# Shaping a minibinder against VapC15

The target is ribonuclease VapC15 from Mycobacterium tuberculosis, and the starting design is a 69-residue minibinder with three helices. All structures and binding outcomes here come from computation, not from measurement.

Target sequence: MIVDTSVWIAYLSTSESLASRWLADRIAADSTVIVPEVVMMELLIGKTDEDTAALRRRLLQRFAIEPLAPVRDAEDAAAIHRRCRRGGDTVRSLIDCQVAAMALRIGVAVAHRDRDYEAIRTHCGLRTEPLF

Starting binder: STQDDVRALFLRTMGHPGASARALLILIDVLQAEIEAMRRNGAPEADIQEFIDKLKAAIERRARVRAAQ

The binder's first helix lies against target Y11 to S15 and reaches T52, R56 and L59. The following loop meets target A24 to A28, the second helix runs along target L55, R58, R62 and F63, and the third reaches target T14 and E16. Every change below is made in the binder.

## Variant 1

What happens with D5->M in the first helix and R66->K in the third? The original residues form salt bridges with target R56 and E16, respectively.

Result: Predicted binding is much stronger, and this becomes the current lead. M5 rests against target L12 and L55, while K66 has no lasting contact. Added hydrophobic packing may help, but neither change can be credited alone.

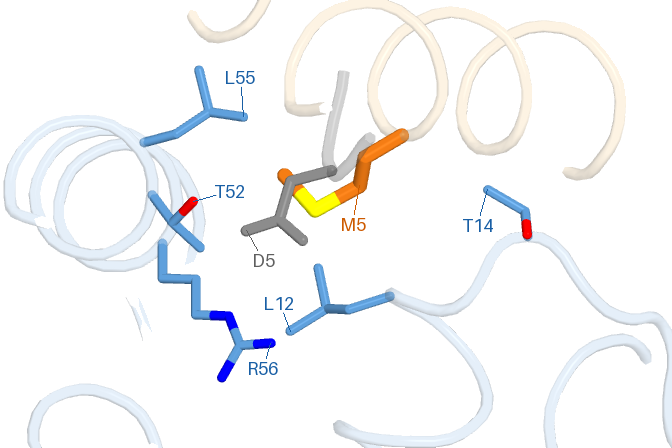
D5->M near target L12, L55 and R56, with the old side chain gray, the new one orange and target residues blue. Dashes in these pictures mark polar contacts in a single prediction; the text follows the consensus of the predictions, so the two can differ.

## Variant 2

How does M5->R fare, replacing the methionine that touches target L12 and L55?

Result: The change is expected to reduce affinity greatly, so M5 stays. R5 gives up the leucine contacts and sits near target R56, where the positive charges probably repel.

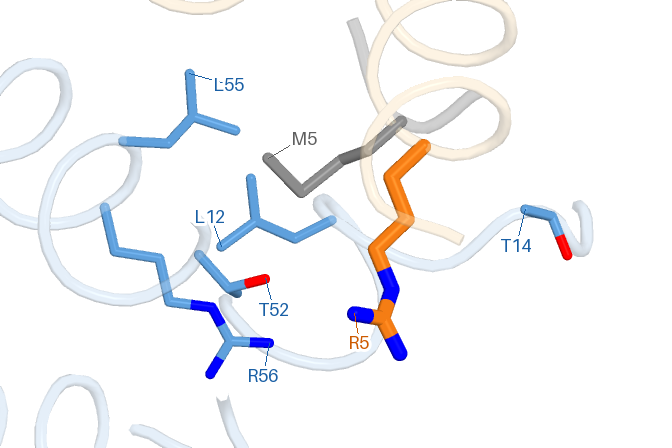
M5->R beside target L12, L55 and R56.

## Variant 3

Does R39->K matter, at a second-helix position with no persistent target contact?

Result: Predicted binding is about the same, and the change is not kept. K39 also stays clear of the target, which likely explains the indifference.

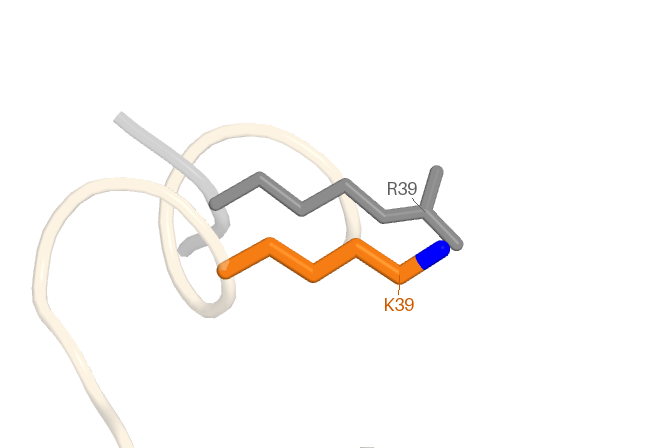
R39->K, with no target residue near enough to show.

## Variant 4

What do M5->D and A8->V do together in the first helix? M5 lies against target L12 and L55, while A8 only grazes target S13 and T14.

Result: Expected affinity hardly moves, and the current lead stands. D5 forms salt bridges with target K47 and R56, and V8 contacts target L12, S13 and T14. These gains may offset the lost methionine packing.

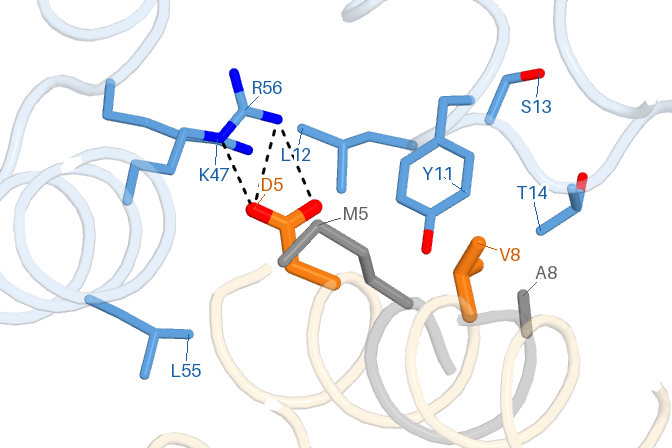
M5->D and A8->V among target L12, S13, T14, K47 and R56.

## Variant 5

What follows from T2->D and A19->V? T2, in the first helix, touches target T52 and L55, and loop residue A19 just brushes target A28.

Result: By the model, this variant is about as likely to bind, and neither change is kept. D2 still touches target T52 but approaches the similarly charged D49, with no evident net penalty. V19 adds little contact.

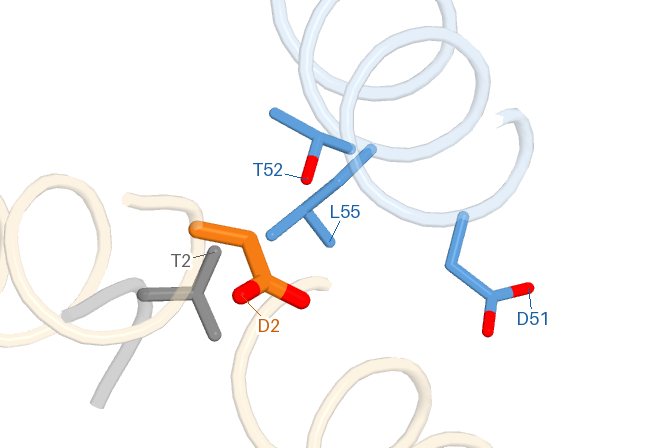
T2->D near target D51, T52 and L55.

## Variant 6

How does T2->S combine with M5->D? T2 contacts target T52 and L55, and M5 contacts target L12 and L55.

Result: The pair is expected to enhance affinity, giving a new current lead with S2, D5 and K66. S2 fits against target D51, T52 and L55, with a backbone hydrogen bond to T52, and D5 regains its salt bridge to target R56. Since M5->D brings no gain alongside A8->V, serine may be the useful part, though it is not tested alone.

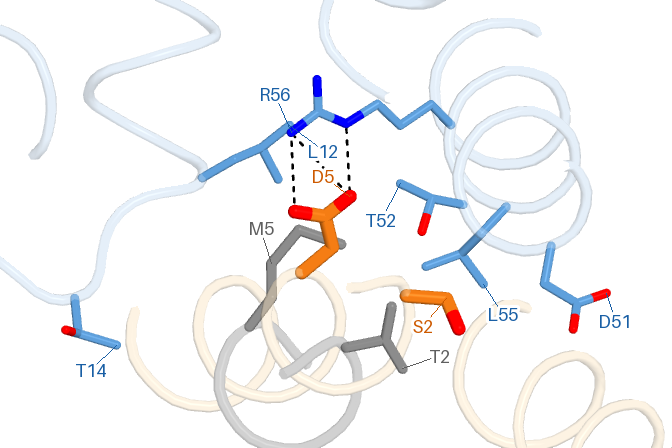
T2->S and M5->D beside target D51, T52, L55 and R56.

## Variant 7

What about H16->N in the loop and V30->L in the second helix? H16 touches target A24, D25 and A28 and hydrogen-bonds to D25, while V30 meets target L55 and L59.

Result: Predicted binding is essentially unchanged, so the current lead remains. N16 keeps the bond to target D25 and the contact with A28, and L30 additionally reaches target R58. Each replacement seems to preserve its predecessor's role.

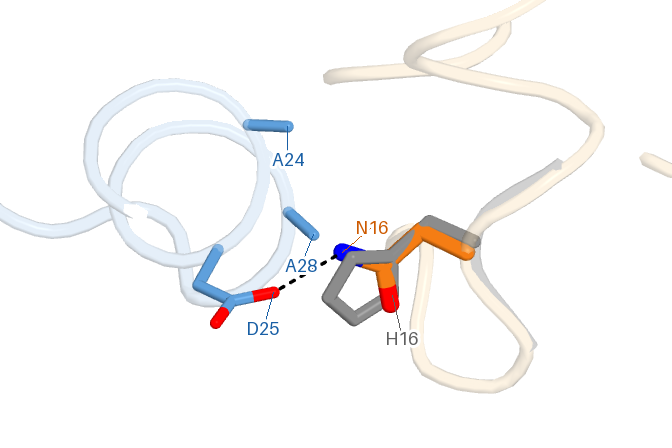
H16->N facing target A24, D25 and A28.

## Variant 8

What is the effect of A8->V with A57->E? A8 now touches target L12 and S13, whereas A57, in the third helix, has no stable target partner.

Result: Modelled affinity stays level, and neither change is carried forward. V8 touches the same residues and E57 remains off the interface, so the extra bulk apparently adds little.

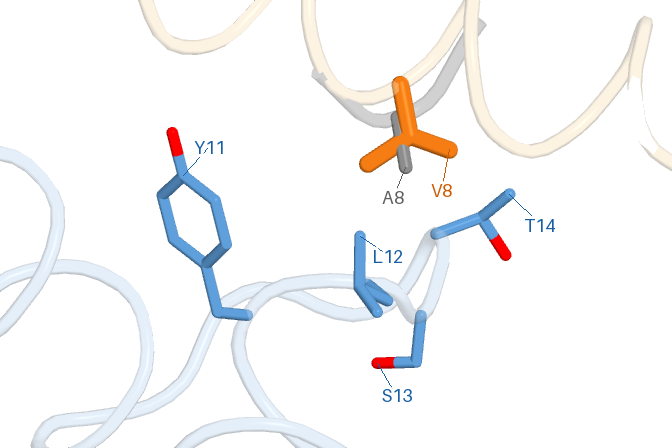
A8->V next to target Y11, L12, S13 and T14.

## Variant 9

How does A33->Q fare, where the second helix rests on target R58?

Result: Predicted binding is slightly weaker, and A33 stays. Q33 keeps that contact and adds a hydrogen bond to the backbone of target A54. The contacts do not clearly explain the decline.

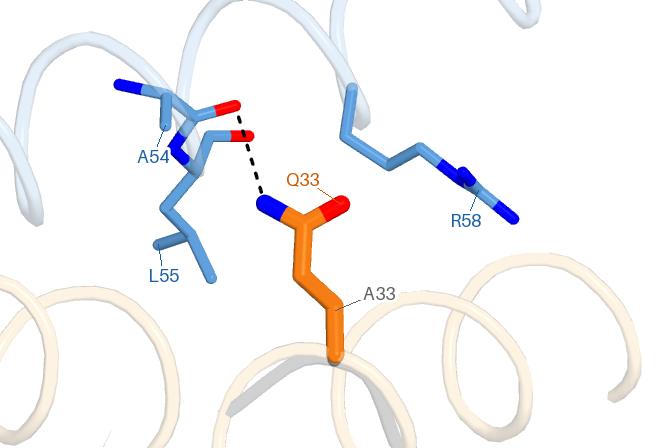
A33->Q near target A54, L55 and R58.

## Variant 10

What happens with V6->I and R12->H in the first helix? V6 touches target L55. Binder R12 hydrogen-bonds to the target backbone at Y11, S13 and S15, lies against target Y11, S20 and A24, and pairs with target E16.

Result: Expected affinity is much the same, and the current lead holds. I6 still meets target L55. H12 keeps the backbone bonds to target Y11 and S13 and the packing against Y11, which may suffice here.

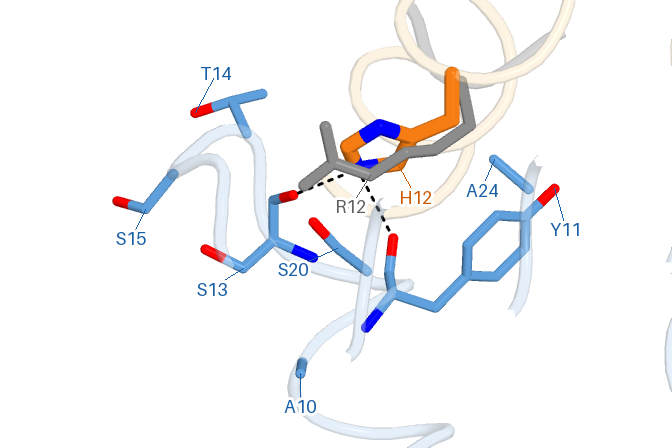
R12->H among target Y11, S13, S15, S20 and A24.

## Variant 11

What if R12->H comes with D29->Y instead? Binder R12 has the contacts just described, and D29, in the second helix, forms salt bridges with target R58 and R62.

Result: This variant is less likely to bind, by the model, and is set aside. H12 behaves as before, while Y29 merely leans on target R62. Because H12 is tolerated in variant 10, the lost charge pairing at position 29 is the likelier cause.

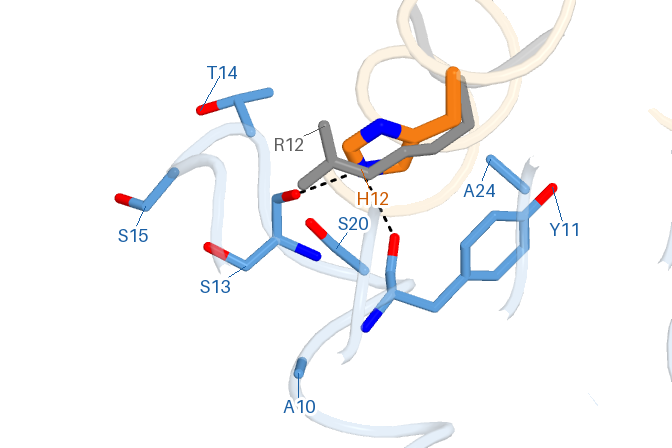
R12->H beside target A10, Y11, S13 and S15.

## Variant 12

How do S2->Y and R22->M fare? S2 sits against target D51, T52 and L55. R22, in the second helix, touches target D30 and hydrogen-bonds to the backbone of target R62.

Result: Predicted binding is far weaker, and both changes are dropped. Y2 retains serine's contacts, while M22 touches target R62 without the hydrogen bond. Binder R12 also loses its salt bridge to target E16. Bulk at position 2, lost polarity at 22, or both could be responsible.

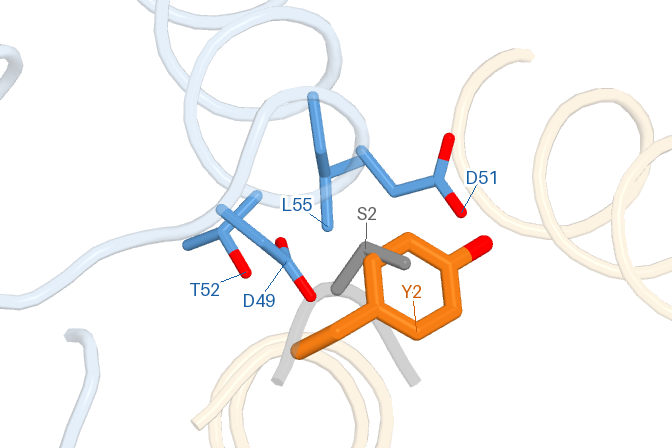
S2->Y near target D49, D51, T52 and L55.

## Variant 13

What does L9->Y do, where a first-helix leucine nestles against target Y11 and L59?

Result: It is expected to reduce affinity sharply, so L9 stays. Y9 has the same partners, leaving the loss without a clear explanation. A large ring with a polar hydroxyl may fit this hydrophobic site poorly.

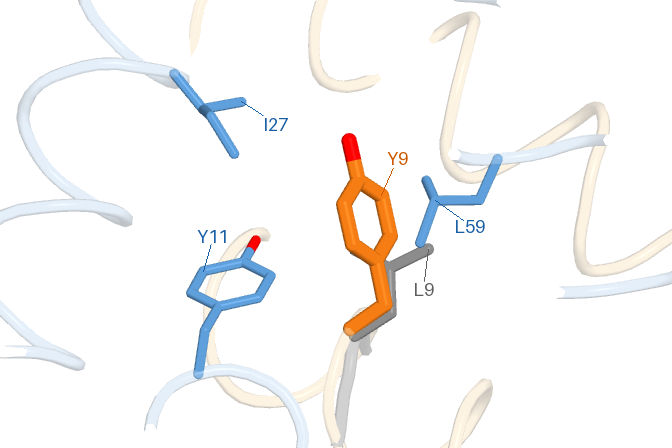
L9->Y among target Y11, I27 and L59.

## Variant 14

What does L9->I do to that same contact with target Y11 and L59?

Result: Predicted binding is slightly stronger, making this the current lead. I9 touches target L12 and L59, and binder R12 gains hydrogen bonds to target S20 and the A10 backbone while losing that to the Y11 backbone. Isoleucine matches leucine in size but branches nearer the main chain, which may improve the fit.

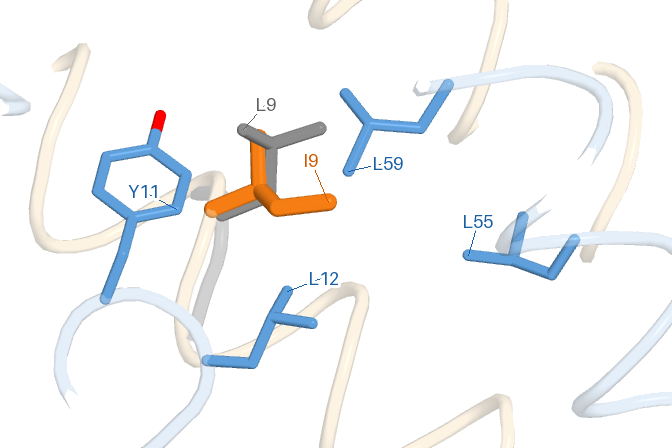
L9->I among target Y11, L12, L55 and L59.

## The final design

Variant 14 is the best overall, carrying T2->S, L9->I and R66->K. Its predicted binding is much stronger than the starting design's, and its interface is modelled with confidence.

Final binder: SSQDDVRAIFLRTMGHPGASARALLILIDVLQAEIEAMRRNGAPEADIQEFIDKLKAAIERRARVKAAQ

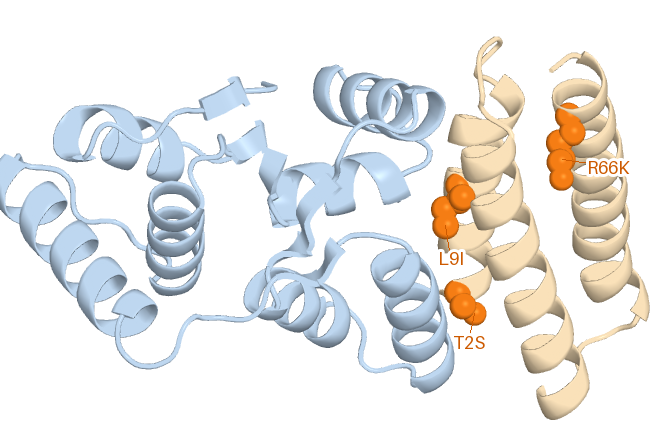
The final complex, with the target pale blue, the binder pale orange and side chains that differ from the start as orange spheres.

## What does this target want from a binder?

In the first helix, the predictions favor a small polar residue at position 2, against target T52, and an aliphatic one at 9, against target L12 and L59. Position 5 accepts either aspartate, pairing with target R56, or methionine, covering nearby leucines. Position 12 suits a hydrogen-bond donor to the target backbone, and loop position 16 a donor to target D25.

In the second helix, they appear to favor an acid at 29 facing target R58 and R62, a hydrophobic residue at 30 and, mildly, alanine at 33. Binder K66 is retained, though no contact explains a benefit.

The predictions argue against arginine at 5 and tyrosine at 9. Tyrosine at 2 or 29 and methionine at 22 also look unfavorable, although that evidence comes only from paired changes.